# Designing a minibinder for a Polynucleobacter divalent cation tolerance protein

The surface this binder covers combines a largely nonpolar helical patch, a neighboring acidic and basic rim, and both ends of the target chain. The target is a divalent cation tolerance protein from Polynucleobacter, and the binder is a 65-residue miniprotein.

Target sequence: MQYEPIIVQFSAPSTEVAESIGTHLLHEKMIACVHISSPVKSIYHWEGEVEQSTECIVQAKTFSIFWAPIEAKILELHPYSVPEILALPIRDISHYYYVWMIQEIIEKGNN

Starting binder: QRRAAGGRRTPTELLEFLLERLAPAGVLDSPEARRRIEELRERADRLTNDEVIDELADIVRAGRQ

Predicted starting complex, target first:
């Protein structure tokens, strides 16, 4: 509908990268908030082997209309050539939190 | 005075805010999207913020098809 809430999730190789990207998206008012995990272990297929590394999971709450510009910005700023970027639909959201997101992203001006 | 108090975006202000974020993503480049955006600009001050979001989302979706 008008305001379809989503979580944009991506991983970052460090908290510094996660914070840099997250704060940029906040400053552009494309997301309402961002959560950055403590470091986690990632285990994955890479070049014929099973590799592992330490990463942070980043989750930003926003609306679906912002998916394309958020994806574009993450691709621009992310150090990986093929970063994992996902849109997770929010099926249900508490009323006052939903109103808060609309106020912060859509209704309030940049002043 | 609501604007002076860090007030709410008007529908026209919201449209321009969204266009500024969407254009770099390349989702508004088609001649059809440009035409629909210009028509939307002409009507924006007669719309609500909800209606601006709906129409712009449709334009973006149509460009992805």
């Amino acid at each position: 509908m008008q305001y379809e809430p989503i979580i944009v999730q991506f991983s970052a190789p460090s908290t510094e990268v996660a914070e840099s990207i997250g704060t940029h998206l906040l400053h552009e008012k494309m997301i309402a908030c961002v959560h950055i995990s403590s470091p986690v272990k990632s285990i994955y297929h890479w070049e014929g082997e099973v590799e592992q590394s330490t990463e942070c999971i980043v989750q930003a709450k926003t609306f679906s209309i912002f998916w394309a510009p958020i994806e574009a910005k993450i691709l621009e700023l992310h150090p990986y050539s093929v970063p994992e970027i996902l849109a997770l639909p929010i099926r249900d959201i508490s009323h006052y939190y939903y109103v808060w997101m609309i106020q912060e992203i859509i209704e309030k001006g940049n002043n | 005075q609501r604007r002076a108090a860090g007030g709410r975006r008007t529908p026209t202000e919201l449209l321009e805010f969204l266009l500024e974020r969407l254009a770099p993503a390349g989702v508004l480049d088609s001649p059809e999207a440009r035409r629909r955006i210009e028509e939307l600009r002409e009507r924006a001050d007669r719309l609500t913020n909800d209606e601006v979001i709906d129409e712009l989302a449709d334009i973006v979706r149509a460009g992805r098809q």

All structures here are computed, and each outcome reflects a prediction about the interface, not a measured affinity.

At the start, the binder's loop around Arg9 follows the target's C-terminal tail, its second helix lies across the target's Phe66 and Pro69, and its fourth helix meets the target's N-terminus. Every swap is in the binder. Each variant is compared with the parent sequence, the best design up to that point.

## R9T and A25V

What happens with threonine in the loop and valine in the second helix?

Result: The predicted effect is strongly negative, and no reliable pose emerges. In the parent, Arg9 hydrogen-bonds to the target's backbone from Ile105 to Lys108 and to Asn110, while Ala25 rests against the target's Ala68 and Pro69. Threonine is probably too short for that network, though valine could also crowd its site.

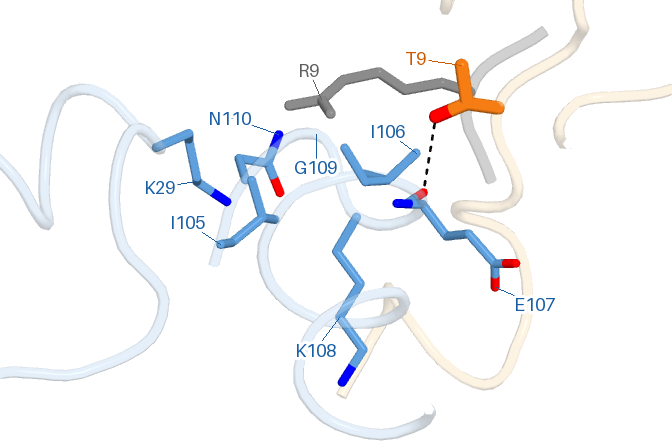
R9T beside target Lys29 and Ile105 to Asn110, with the old side chain gray, the new one orange and target residues blue. Dashes in these pictures mark polar contacts in a single prediction; the text goes by what most predictions agree on, which may be fewer bonds.

## G7A and D50E

What comes of lengthening both residues by a carbon?

Result: The pair is computed to be favorable and becomes the parent sequence. Glu50 stays against the target's Tyr3, now hydrogen-bonding through backbone. Ala7 only grazes the target's Gly109, where glycine made a backbone hydrogen bond, and the binder's Leu18 takes over from Leu56 in touching target Ile65. These shifts do not clearly explain the gain.

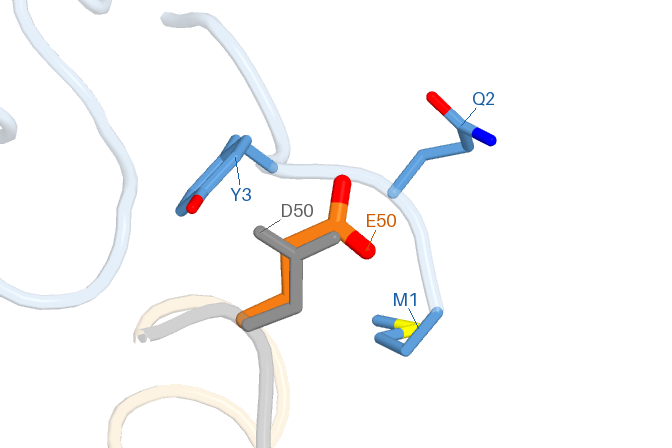
D50E with target Met1, Gln2 and Tyr3.

## R9K and L18A

Can lysine stand in for arginine while Leu18 shrinks?

Result: This variant is computed to be unfavorable. Lys9 keeps hydrogen bonds to the target's Glu107, Lys108 and Asn110 but loses those to the Ile105 and Ile106 backbone, perhaps because an amine cannot span as many acceptors as a guanidinium group. Ala18 retains target Phe66 and gives up Ile65. Either swap may contribute.

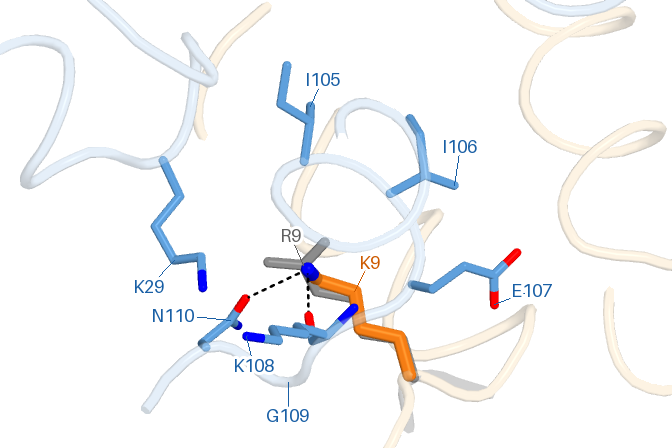
R9K with target Lys29 and Ile105 to Asn110.

## L18V and R21M

How does the second helix fare with valine and methionine?

Result: The predicted effect is sharply negative. Val18 still touches the target's Ile65 and Phe66. Arg21 made a salt bridge and a hydrogen bond to the backbone at target Glu28, and lay against Met30 and Pro69; neutral Met21 keeps only Met30. Losing that polar anchor is the likelier cause.

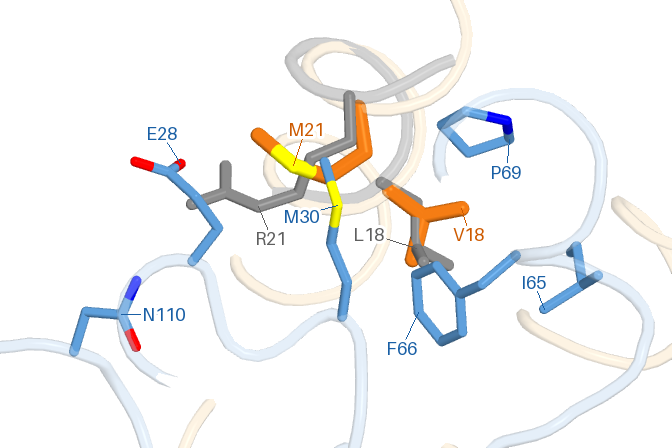
R21M and L18V with target Glu28, Met30, Ile65, Phe66 and Pro69.

## R9Q and F17M

What if glutamine enters the loop and methionine replaces an aromatic ring?

Result: The combination is computed to be highly unfavorable, leaving the binder's placement uncertain. Glutamine has less reach than Arg9 for the target's tail, and methionine lacks the flat face Phe17 sets against target Lys29, Phe66 and Asn110. Both losses could matter.

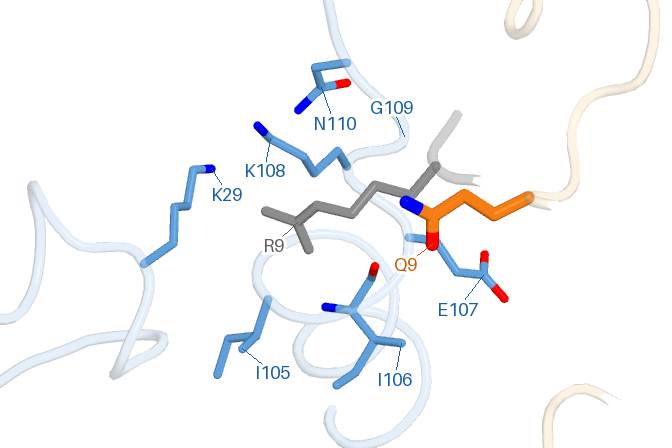
R9Q with target Lys29 and Ile105 to Asn110.

## R9K and L14Q

How does Lys9 behave alongside a polar residue at position 14?

Result: A large negative effect is predicted, with no dependable binding mode. Leu14 covers the target's Ile106, a nonpolar partner poorly suited to an amide. Since Lys9 retained a pose alongside L18A, Gln14 may add damage of its own.

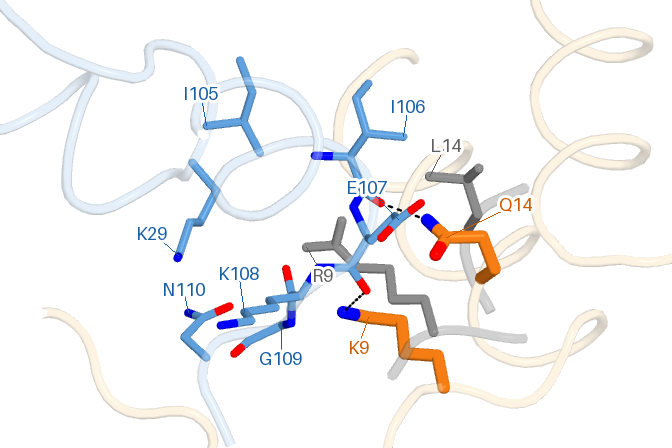
R9K and L14Q with target Lys29 and Ile105 to Asn110.

## D45A and E50L

What follows when two acidic residues turn nonpolar?

Result: The predicted effect is positive, and both swaps pass into the parent sequence. Glu50 engaged the target's Tyr3, whereas Leu50 lies against Met1, Gln2 and Tyr3. Leucine plausibly suits the nonpolar methionine and tyrosine ring. Position 45, in the third helix, has no lasting target contact either way, although an indirect contribution remains possible.

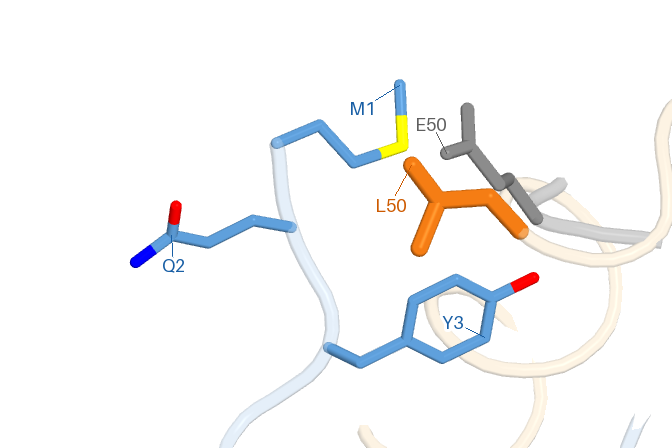
E50L with target Met1, Gln2 and Tyr3.

## R21Y and D54H

Can ring-bearing side chains replace these charged residues?

Result: The variant is computed to be very unfavorable, and its pose is unresolved. Tyrosine cannot reproduce Arg21's salt bridge with the target's Glu28, a likely cost. Histidine also changes the fourth helix where Asp54 touches target Met1, so the blame cannot be separated.

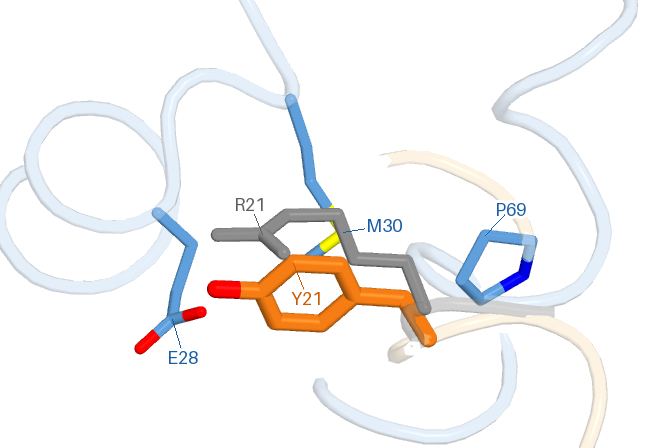
R21Y, overlaid on the parent's pose, with target Glu28, Met30 and Pro69.

## L14F and L50A

What happens when one leucine grows and another shrinks?

Result: Together the swaps are computed to be unfavorable. Phe14 meets the target's Ile106 just as leucine did. Ala50 stays with target Gln2 and Tyr3 but no longer reaches Met1, which the binder's Asp54 also loses. Exposing Met1 is a plausible cost, though the fit of Phe14 may matter too.

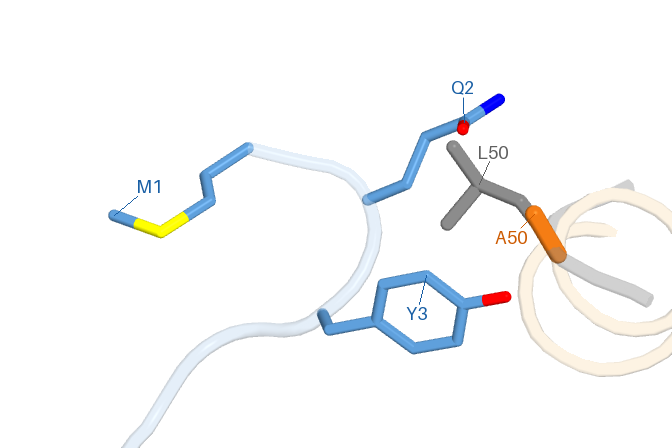
L50A with target Met1, Gln2 and Tyr3.

## L18V and L28I

How do two beta-branched replacements for leucine fare?

Result: The predicted effect is positive, making this the new parent sequence. Val18 keeps the target's Phe66 but releases Ile65, while the binder's Arg21 gains Phe66 and Ala25 regains Pro69. The second helix may sit more snugly. Loop position 28 has no persistent target contact before or after, and neither swap can be credited alone. Valine's acceptance here supports R21M as the earlier liability.

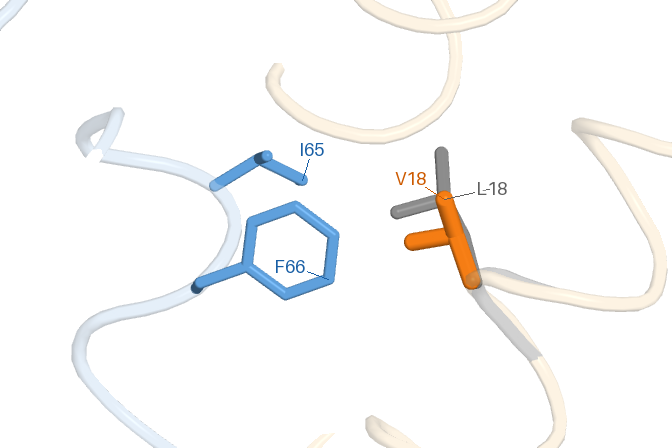
L18V with target Ile65 and Phe66.

## A7E and R21K

What does an acid in the loop do when lysine replaces Arg21?

Result: This pair is computed to be strongly unfavorable. Glu7 preserves the backbone hydrogen bond that Ala7 makes with the target's Gly109 in this parent. Lys21 keeps both polar links to target Glu28 and still touches Met30, Phe66 and Pro69. The contacts do not explain the drop.

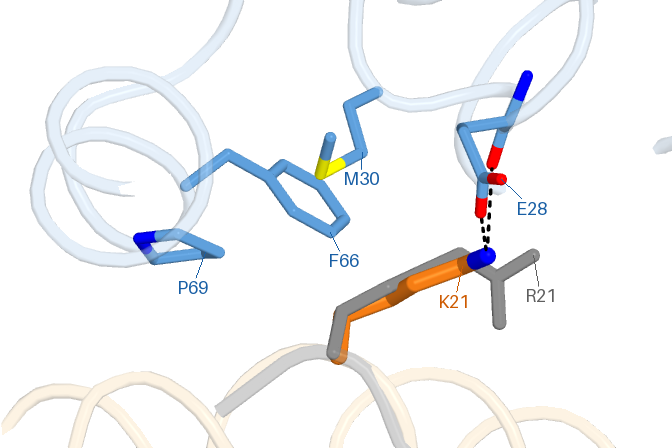
R21K with target Glu28, Met30, Phe66 and Pro69.

## G6N and R9N

What do asparagines do in the first helix and the following loop?

Result: The predicted effect is large and negative. Asn6 loses glycine's faint contact with the target's Asn111. Asn9 bonds to the backbone of target Ile106, Glu107 and Lys108, but loses Ile105, Asn110 and the close fit along Lys108 and Gly109. That thinner network may outweigh any relief from removing a positive charge near target Lys29.

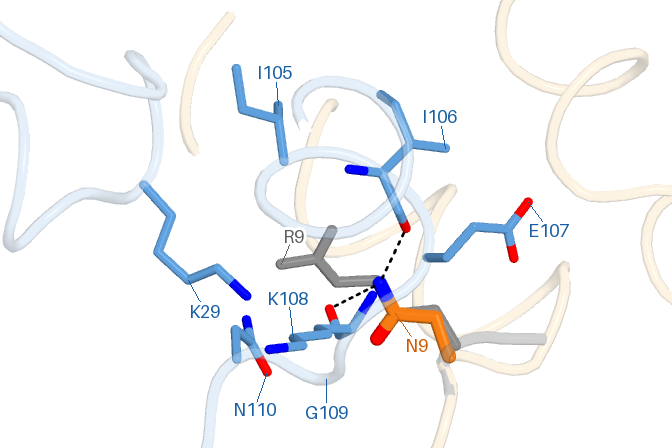
R9N with target Lys29 and Ile105 to Asn110.

## A7L and L22K

What if the loop gains a leucine and the second helix trades one for lysine?

Result: The swaps are computed to be deeply unfavorable, and no trustworthy complex is obtained. Ala7 bonds to the target's Gly109 through backbone, which leucine could in principle also do. Leu22 rests against target Pro69, where a charged lysine may be a poor match.

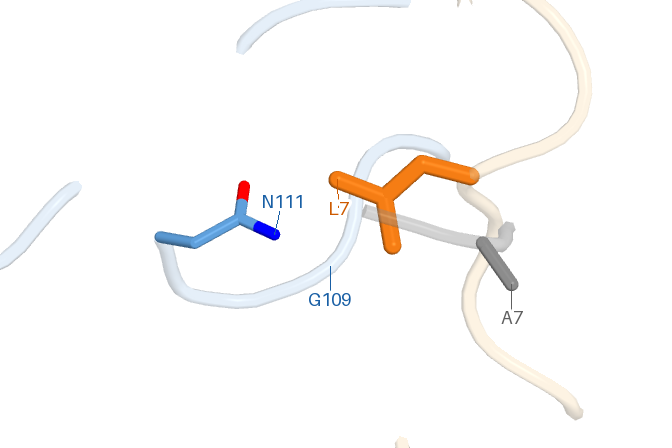
A7L, overlaid on the parent's pose, with target Gly109 and Asn111.

## R9M and L56M

Can methionine serve in both the loop and the fourth helix?

Result: The prediction is strongly negative, with no well-defined docking position. Methionine is long, but its side chain cannot donate Arg9's hydrogen bonds to the target's tail. Leu56 only brushes target Ile65, making R9M the more probable cause.

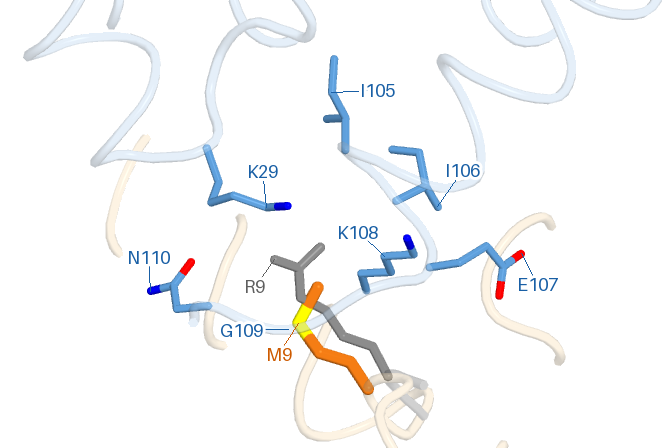
R9M with target Lys29 and Ile105 to Asn110.

## A5L and F17M

How does Met17 fare alongside a larger residue in the first helix?

Result: The variant is computed to be unfavorable. Leu5 loses alanine's marginal contact with the target's Asn111. Met17 holds target Phe66 but drops Lys29 and Asn110, and the binder's Arg8 loses a hydrogen bond to target Gln103. A broad ring probably spans this site better.

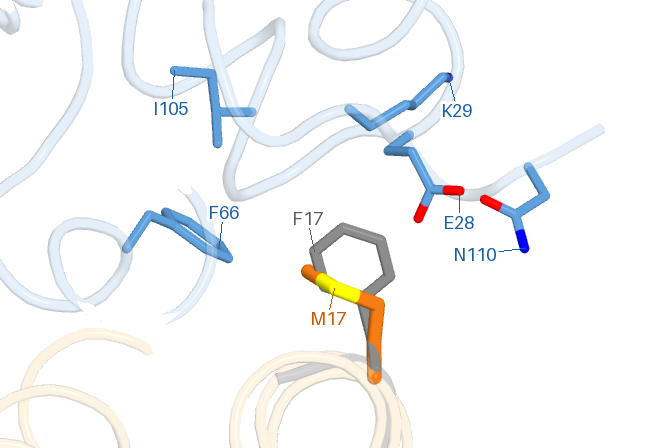
F17M with target Glu28, Lys29, Phe66, Ile105 and Asn110.

## I53V and L56R

What happens when the fourth helix loses a methyl group and gains a charge?

Result: The predicted effect is severely negative, and the binder cannot be placed reliably. Ile53 bridges the target's Tyr3, Ile65 and Ile106, a space valine may underfill. Arg56 would bring a charge near the nonpolar target Ile65. Either could be responsible.

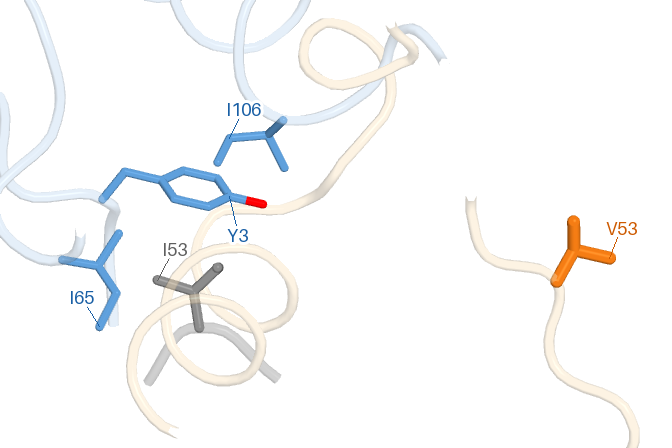
I53V, overlaid on the parent's pose, with target Tyr3, Ile65 and Ile106.

## L22F and L50E

What comes of phenylalanine at position 22 and glutamate at position 50?

Result: These swaps are computed to be unfavorable. Phe22 adds the target's Ile65 to its Pro69 contact, while the binder's Ala25 loses target Ala68. Glu50 keeps target Gln2 and Tyr3, but both it and the binder's Asp54 lose Met1. This echoes L50A and suggests that covering Met1 helps.

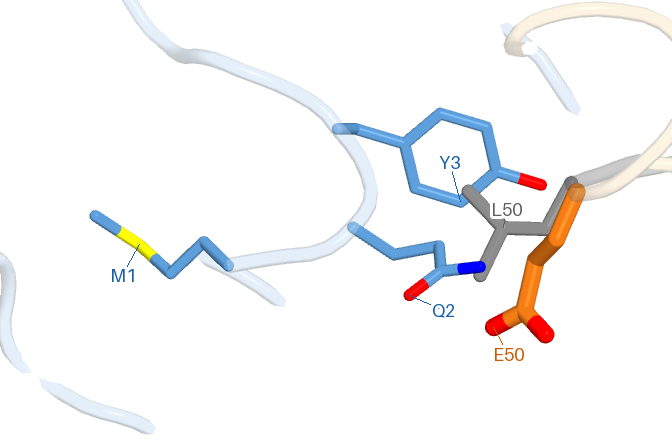
L50E with target Met1, Gln2 and Tyr3.

## The final design

The best design is the parent sequence formed by L18V and L28I. It carries G7A, L18V, L28I, D45A and D50L relative to the start. Overall it is computed to be far more favorable, with a confidently predicted interface.

Final binder: QRRAAGARRTPTELLEFVLERLAPAGVIDSPEARRRIEELRERAARLTNLEVIDELADIVRAGRQ

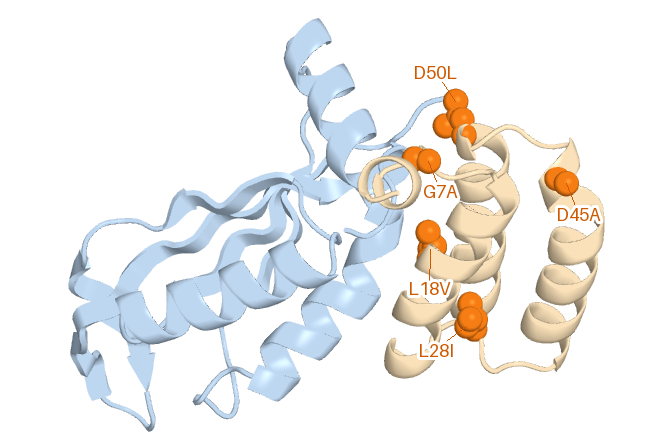
The whole final complex, with the target pale blue, the binder pale orange and side chains that differ from the start as orange spheres.

## What this target wants from a binder

Because the swaps come in pairs, preferences at single positions are inferences. The predictions favor arginine at binder position 9, bonding along the target's tail, and at position 21, pairing with target Glu28. Every variant replacing either is computed to be unfavorable, even with lysine.

Between these anchors, the predictions favor a fitted nonpolar face: Leu14 against target Ile106, aromatic Phe17 and compact Val18 against target Phe66, and Leu22 and small Ala25 against target Pro69. On the fourth helix, they favor Ile53 bridging target Tyr3, Ile65 and Ile106, and leucine at position 50 covering target Met1 to Tyr3.

The predictions argue against shortening or neutralizing the two arginines, removing the ring at position 17, placing polar or charged groups on the nonpolar face, and making position 50 small or acidic.